Mutating a nanobody against a Weissella alpha/beta hydrolase

The target is an alpha/beta hydrolase from Weissella, possibly a single domain of it: MAVSRLSFYSKTLKMNTSVNIVLPEHPTGSGKTLLLLHGLGEDENAWLNQTRLTDYASETDITIIMPRVDRSYYTSRDGESQYFEYISQELLQRCRAWFHLSDQRSQTFIAGTSMGGFGALKTD

The starting binder is a nanobody, numbered sequentially along its chain: EVQLVESGGGLVQTGDSLRLSCAASGSLAVVLYVAWFRQAPGKQRELVARVDFADDTKYADFAKVRFTISRDTAKQTVYLQMSSLRPEDTAVYYCAVELVRGRYWGQGTQVTVSS

In silico complex, binder last:
């Protein structure tokens, strides 16, 4: 698998921001996309040193998108709304264009520290 | 913390079916997959089947035809339906949950298949 570390300007956030992207070893063109959010007090690197995540990614056709979210996502309503729009719209569209990912919502999932149960939530 | 409780094991005859259940409790953050493993005496623990967060499954070769993994996310329960059981399926069967930040195991349930 490959890891891409990107820095870019976000129109939604009106600032430069960062995202880490794990790309699949054997892409098939119909792979899954997982948007994986870090928690309060962490950053976009929080998941990269997790052997279980990278082992899983090496065995599956999955792209994992790990954006930086500022503390305002967790601490204010304005920050929550701004980051939700950034993540669900701008970030996904950019990653789909940069890495030629599927735009099928049935193959796009979101997870984070507050999301429990046996599966990630599908977007929409 | 996560706790896993298996049930459904027992003594059965060759050709019988069994359904194993594993109930999870506790906080399950970012579950990659849930799985069944087995360990026969003197052998290494081996994957039987797993199902990931997107419902994609993976089976060991010995299980592909005879066993089915499924899950009920609302009940936080994973199942293993075993059919056409053989003496070589005799083992302790373990439920596992693979989180990004940890793996948790159940205590295991004994399955014994007599000839």
């Amino acid at each position: 698998m490959a890891v891409s570390r990107l820095s870019f300007y976000s129109k939604t956030l009106k600032m430069n921001t960062s995202v880490n992207i794990v790309l699949p070893e054997h892409p098939t063109g119909s792979g899954k996309t997982l948007l994986l959010l870090h928690g309060l007090g962490e950053d976009e690197n929080a998941w990269l040193n997790q052997t279980r995540l990278t082992d899983y990614a090496s065995e599956t056709d999955i792209t994992i998108i790990m954006p930086r979210v500022d503390r305002s996502y967790y601490t204010s309503r304005d920050g929550e709304s701004q980051y939700f729009e950034y993540i669900s719209q701008e970030l996904l569209q950019r990653c789909r264009a940069w890495f030629h990912l599927s735009d099928q919502r049935s193959q796009t999932f979101i997870a984070g520290t507050s999301m429990g149960g046996f599966g990630a939530l599908k977007t929409d | 913390e996560v706790q896993l409780v298996e049930s459904g094991g027992g003594l059965v005859q060759t050709g019988d079916s069994l359904r194993l259940s594993c109930a999870a409790s506790g906080s399950l953050a970012v579950v990659l997959y849930v799985a069944w493993f087995r360990q026969a005496p003197g052998k290494q623990r081996e994957l039987v089947a797993r199902v990931d967060f997107a419902d994609d499954t993976k089976y060991a070769d010995f299980a592909k035809v005879r066993f089915t993994i499924s899950r009920d996310t609302a009940k936080q329960t994973v199942y293993l339906q075993m059919s056409s059981l053989r003496p070589e399926d005799t083992a302790v069967y373990y439920c596992a949950v693979e989180l990004v930040r940890g793996r948790y195991w159940g205590q295991g349930t004994q399955v014994t298949v007599s000839s």

Nothing here was measured, as every structure and outcome is a computed prediction.

The first design makes the binder mutation L28->R in CDR1, where leucine rests on target G117 and F118 and forms a backbone hydrogen bond with that glycine. Its predicted affinity trails that of the parent sequence, the best design so far. Arginine only grazes these residues, and binder A24, A29 and V31 lose contacts too. A charged side chain probably suits this nonpolar patch poorly.

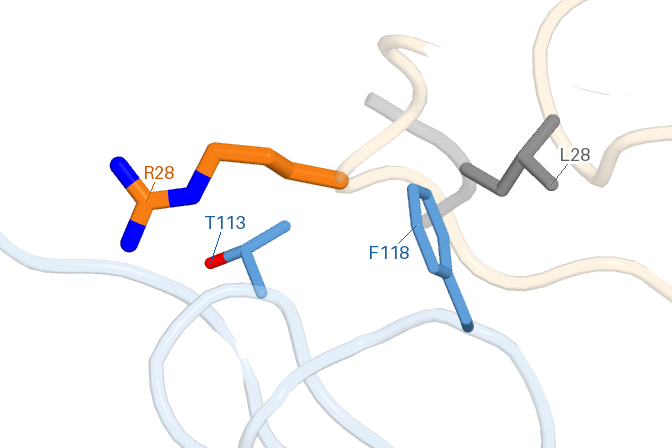
L28->R near target T113 and F118, with the old binder overlaid on the new pose, the old side chain gray, the new orange and the target blue. Throughout, dashed lines are the polar contacts of just the one model drawn; the text counts only contacts that most of the models share.

A29->I enlarges a CDR1 alanine that lies against target T113. So edited, the binder is expected to bind about as strongly, and the parent stays. Isoleucine merely brushes target S114, so its bulk seems to find little use.

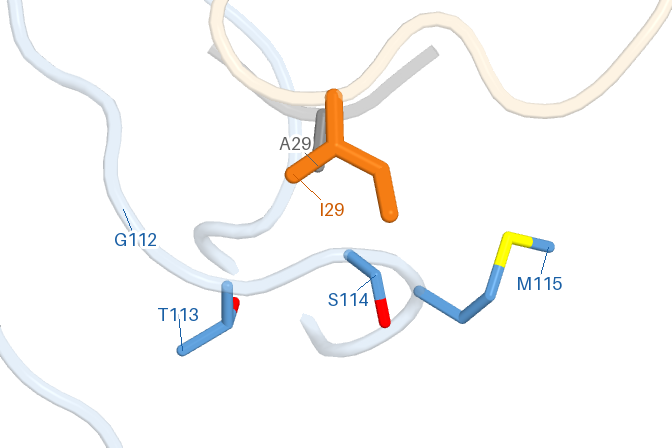
A29->I beside target T113 and S114.

V100->I lengthens a CDR3 valine that sits on target W47, Q50 and L53. The computed verdict is neutral, and valine stays. Isoleucine keeps these partners and reaches target L36, while binder L28 loses its packing on target G117. Either branched hydrophobic residue appears to fit.

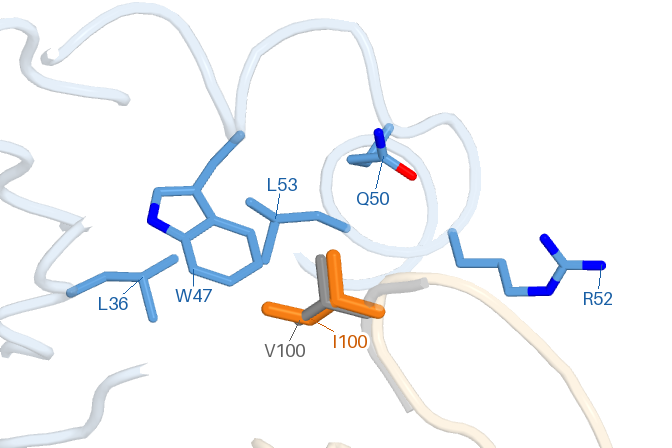
V100->I among target L36, W47, Q50 and L53.

L32->Y/Y33->H/R50->G changes CDR1 and CDR2 together. Binder L32 contacts target R52, L53 and Y56, binder Y33 also leans on target Y56, and binder R50 forms a salt bridge with target E59. Predicted binding drops sharply. The model cannot place this binder reliably, so no single mutation can be blamed.

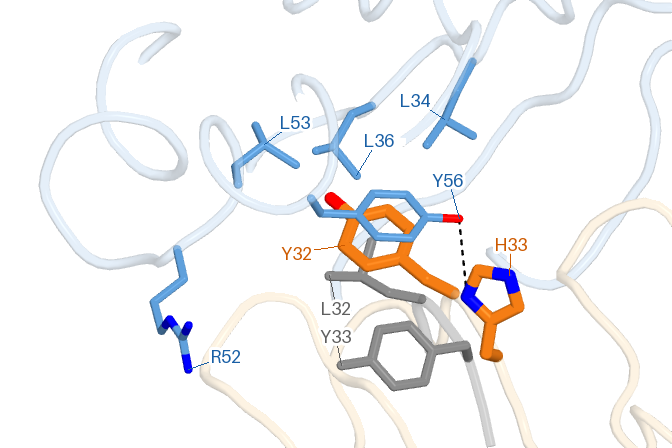
L32->Y/Y33->H near target R52, L53 and Y56.

V34->M replaces a CDR1 valine touching target F118. In the modelled complex this enhances affinity, and the design becomes the parent. Methionine keeps that contact, and binder K58 gains a hydrogen bond to the backbone of target E59, although binder A24, L28 and R71 lose interactions with target F118. The flexible side chain may let the binder settle differently.

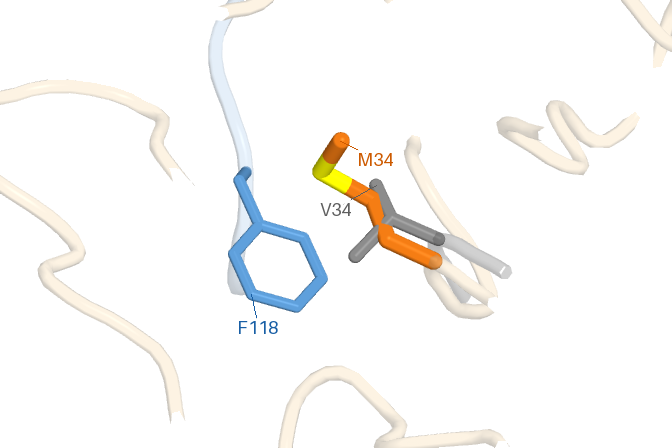
V34->M against target F118.

E98->D/L99->I alters CDR3, where glutamate packs and pairs its charge with target R52, and leucine only skims that arginine. For predicted binding, the pair is strongly detrimental. Aspartate keeps the salt bridge without the packing, isoleucine stays marginal, and binder R103 approaches the like-charged target R52. Repulsion or an altered loop shape could contribute.

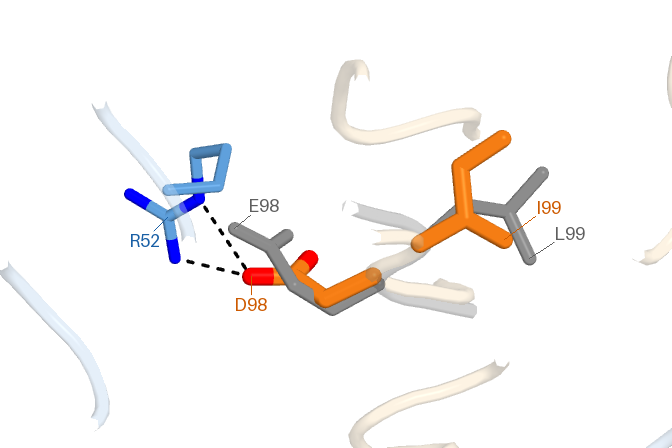
E98->D/L99->I beside target R52.

F53->H/G102->R changes a CDR2 phenylalanine nestled among target L34, Y56, I62, F109, G119 and A120, and a CDR3 glycine at the fringe of target R52. Computed affinity falls far below the parent's. Histidine hydrogen-bonds to target Y56 but packs only there and on F109, while the new arginine remains peripheral. Poorer filling of a hydrophobic pocket is a plausible cause, though the mutations are not separated.

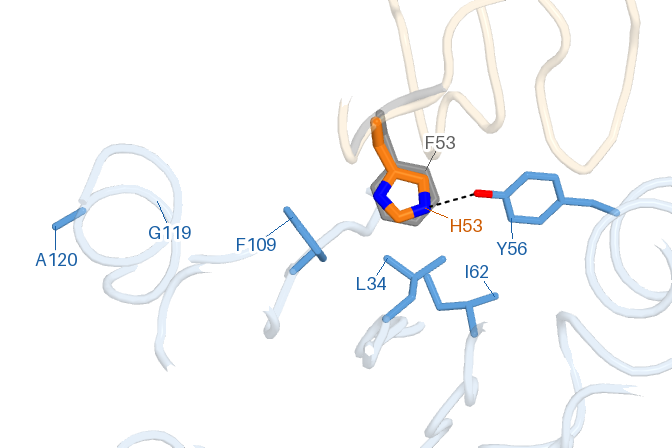
F53->H among target L34, Y56, I62 and F109.

V30->W puts a large ring in CDR1, where valine meets target L36, W47 and G112. This binder is expected to bind less strongly. Tryptophan lies along target A111, G112, F118 and G119 instead, while binder V100 loses target L53 and binder K58 loses its hydrogen bond. In this parent, the ring may unsettle other contacts.

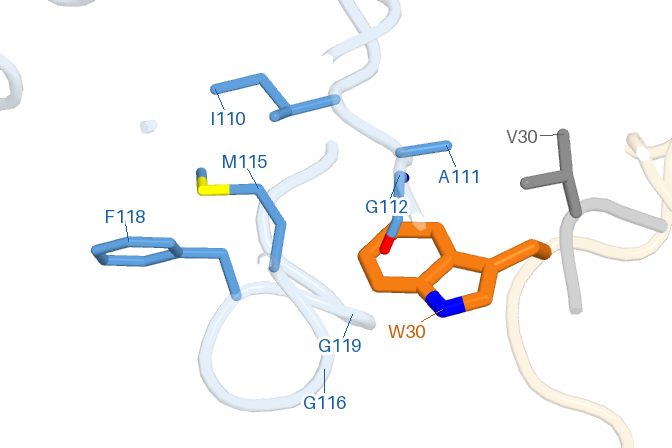
V30->W near target A111, G112, F118 and G119.

L32->A/A54->E trims the CDR1 leucine lying on target R52, L53 and Y56, and adds charge to a CDR2 position against target K32 and F109. The prediction is highly unfavorable, with no dependable pose. Lost hydrophobic packing or crowding by glutamate could each be responsible.

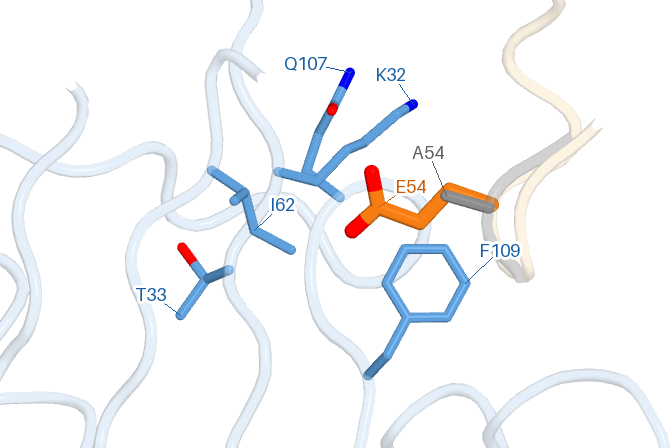
A54->E near target K32 and F109, with the variant overlaid on the parent's pose.

In D52->E/K58->N/R103->K, the CDR2 aspartate packs on and hydrogen-bonds to target Y56, the CDR2 lysine bonds to the backbone of target E59, and the CDR3 arginine hardly reaches target R52. Modelled binding decreases. E52 and K103 in the binder behave like their predecessors, while N58 has no lasting contact. That loss may matter, but it is not isolated.

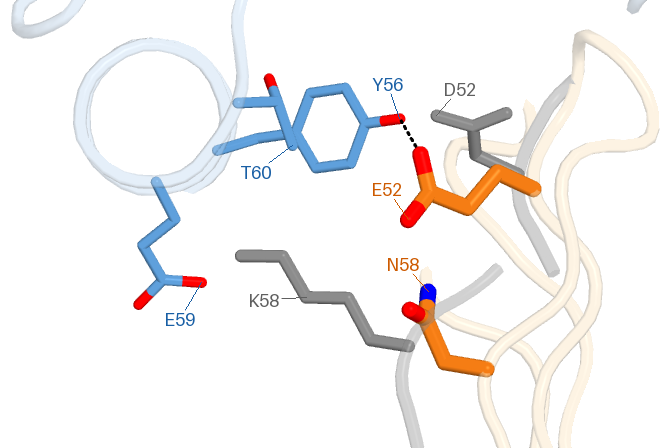
D52->E/K58->N near target Y56 and E59.

E98->W swaps the CDR3 salt-bridge partner of target R52 for an aromatic residue. The change is predicted to reduce affinity. The binder shifts, with tryptophan packing on target Y56 and hydrogen-bonding to E59, and binder L32 leaves target L53 and Y56 for I62. The charge pair probably helps hold the binder in position.

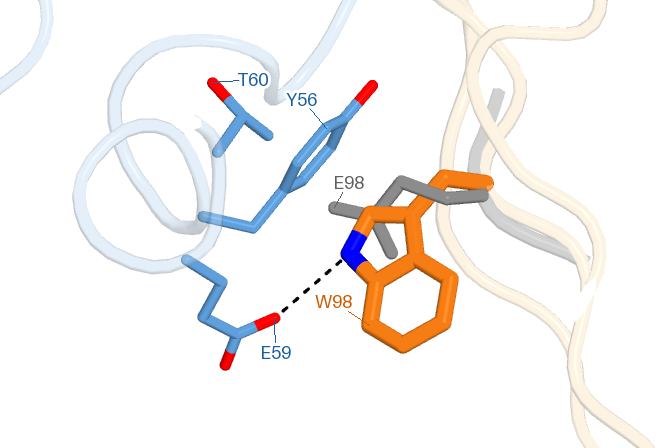
E98->W near target Y56, E59 and T60, with the old binder overlaid on the new pose.

V30->I/Y33->L/D52->Y changes the valine on target L36, W47 and G112, along with the tyrosine and aspartate that engage target Y56. For computed binding, the combination is severely detrimental, and no trustworthy pose emerges. Disruption around target Y56 is one possible explanation.

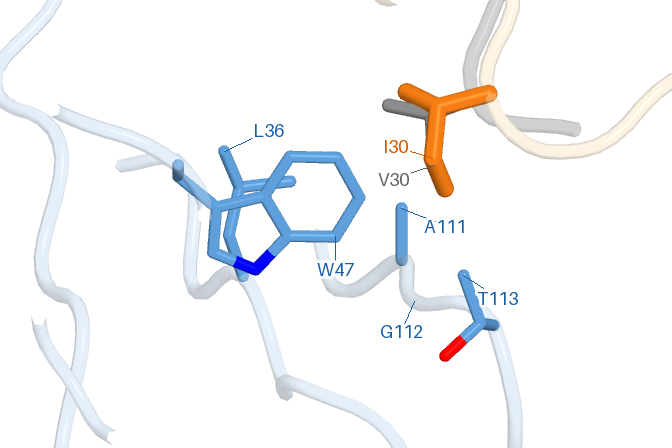
V30->I near target L36, W47 and G112.

R101->E reverses the charge of a CDR3 arginine that pairs with target E42 and rests on W47. Its predicted affinity is lower than the parent's. Glutamate loses both interactions and only brushes target R52, probably because the acidic target E42 repels it.

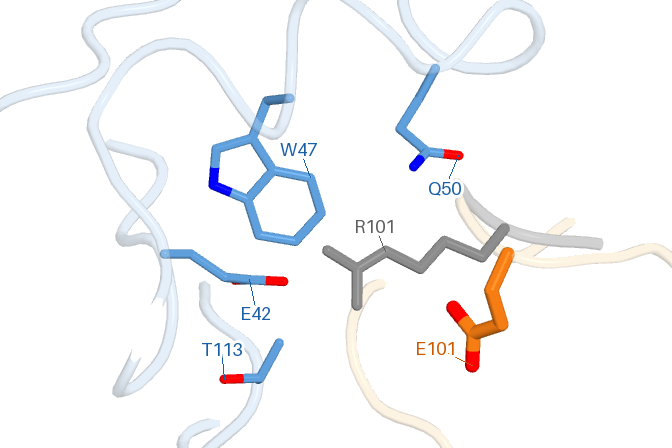
R101->E near target E42, W47 and Q50.

L32->M/V100->R replaces the leucine on target R52, L53 and Y56 and the valine on target W47, Q50 and L53. The binder is expected to bind far less strongly and cannot be placed with confidence. Burying a charge beside target W47 would be costly, although methionine may contribute too.

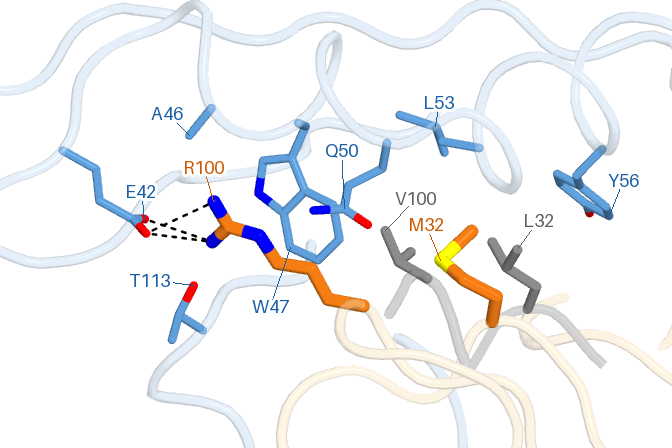
L32->M/V100->R near target W47, Q50, L53 and Y56.

V30->W/G102->Y revisits the valine on target L36, W47 and G112 and the glycine at the edge of target R52. The computed verdict is favorable, and this design becomes the parent. Tryptophan now packs on target L36 and A111, while tyrosine scarcely meets target R52. Since V30->W alone fared worse in the same parent, G102->Y makes the difference. Its contacts do not explain why, but replacing a flexible glycine might steady CDR3.

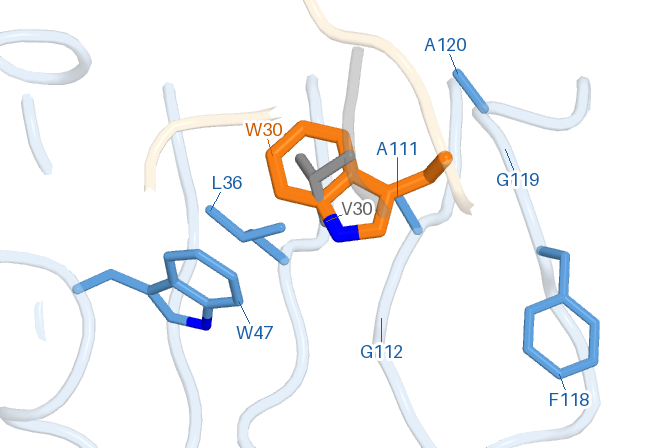
V30->W among target L36, W47 and A111.

V31->Y/A54->G/E98->D changes a CDR1 valine now without a stable contact, the CDR2 alanine against target K32 and F109, and the CDR3 glutamate paired with target R52. Predicted binding increases, and all three mutations are carried forward. Tyrosine finds no lasting partner, glycine only skirts the alanine's partners, and aspartate keeps both packing and salt bridge. Binder L32 regains target L53, and binder V100 adds a backbone hydrogen bond to target R52. Credit cannot be divided, but aspartate is evidently acceptable here, so its earlier setback may reflect L99->I or the different parent.

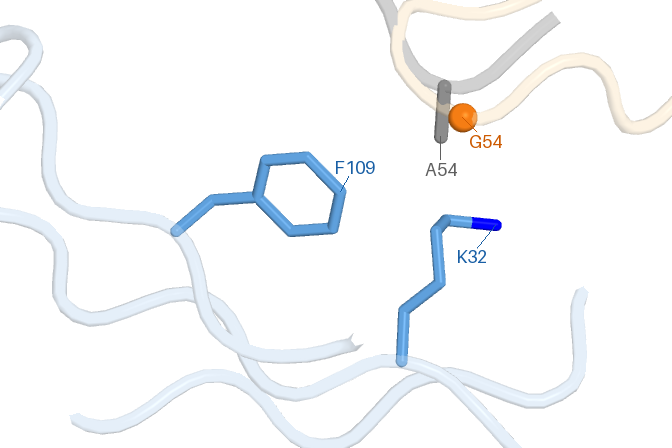
A54->G beside target K32 and F109.

W30->V restores the original CDR1 residue in place of a tryptophan now lying on target L34 and A111. In the modelled complex this reduces affinity, so tryptophan stays. Valine contacts target G117 and F118 instead. In this background, the larger ring seems better able to reach the target's strands.

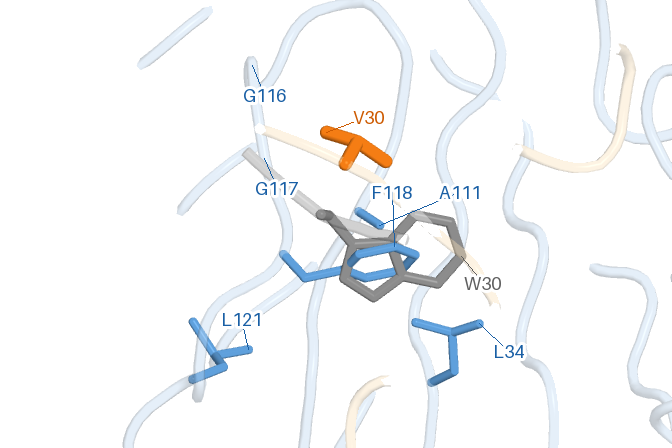
W30->V near target L34, A111, G117 and F118.

A29->G/K58->N changes a CDR1 alanine with no steady partner and the CDR2 lysine that now packs and forms a salt bridge with target E59. For predicted binding, the pair is roughly neutral, and the parent stands. Glycine stays out of contact and asparagine just grazes target E59. The bridge looks dispensable, perhaps because binder R50 can serve the same glutamate.

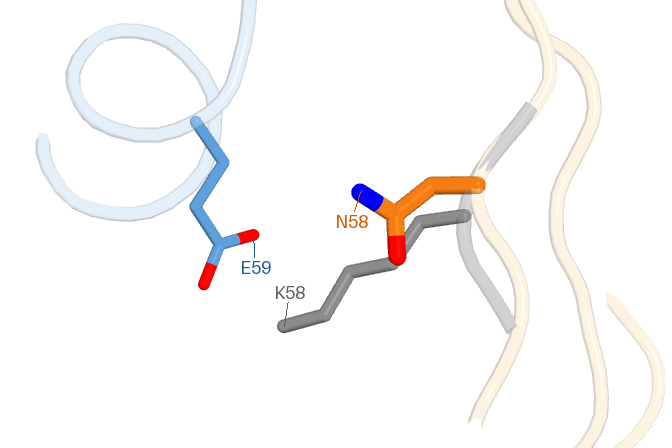
K58->N beside target E59.

Y33->E/D52->T/R103->P replaces the CDR1 tyrosine on target Y56, the CDR2 aspartate that engages target Y56 and K32, and the CDR3 arginine against target R52. Computed affinity trails the parent's by a wide margin, and no reliable pose is found. Lost contacts around target Y56 or a proline-distorted loop could explain it.

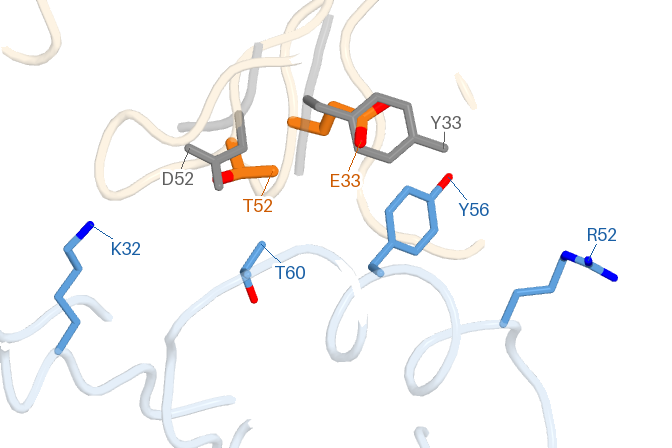
Y33->E/D52->T near target K32, R52 and Y56.

The best design carries V30->W/V31->Y/V34->M/A54->G/E98->D/G102->Y. It has a confidently modelled interface and is predicted to bind far better than the starting nanobody.

Its sequence is: EVQLVESGGGLVQTGDSLRLSCAASGSLAWYLYMAWFRQAPGKQRELVARVDFGDDTKYADFAKVRFTISRDTAKQTVYLQMSSLRPEDTAVYYCAVDLVRYRYWGQGTQVTVSS

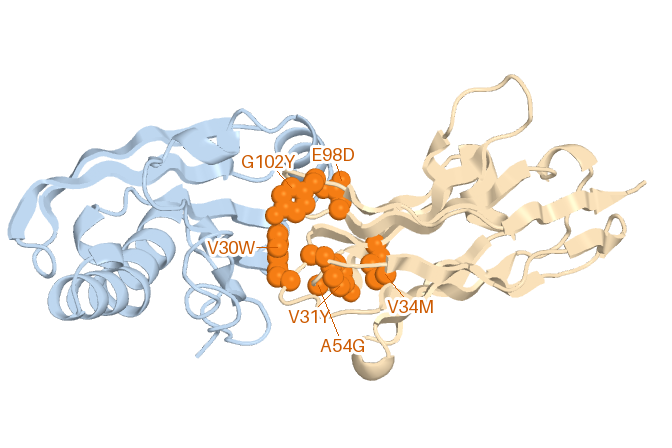
The whole final complex, with the target pale blue, the binder pale orange and side chains that differ from the start as orange spheres.

The predictions favor a binder that covers this target's hydrophobic helix and strand surfaces. Binder L32 lies on target L53 and Y56, binder F53 sits among target L34, I62 and F109, and valine or isoleucine at binder position 100 covers target W47 and L53. Binder Y33 and D52 engage target Y56. The evidence for binder positions 32, 33, 52 and 53 comes from combined mutations, so it is less certain. Methionine is favored at binder position 34, and tryptophan at 30 only in designs that also have tyrosine at 102.

Around this core, the predictions favor complementary charges: an acid at binder position 98 for target R52, and arginine at 101 for target E42. Binder D52 and D56 also pair with target K32, and binder R50 with target E59, while binder positions 29 and 58 appear more forgiving. The changes to avoid are arginine at binder position 28, tryptophan at 98, an acid at 101 and, more tentatively, polar or charged side chains in the hydrophobic sites at 53 and 100.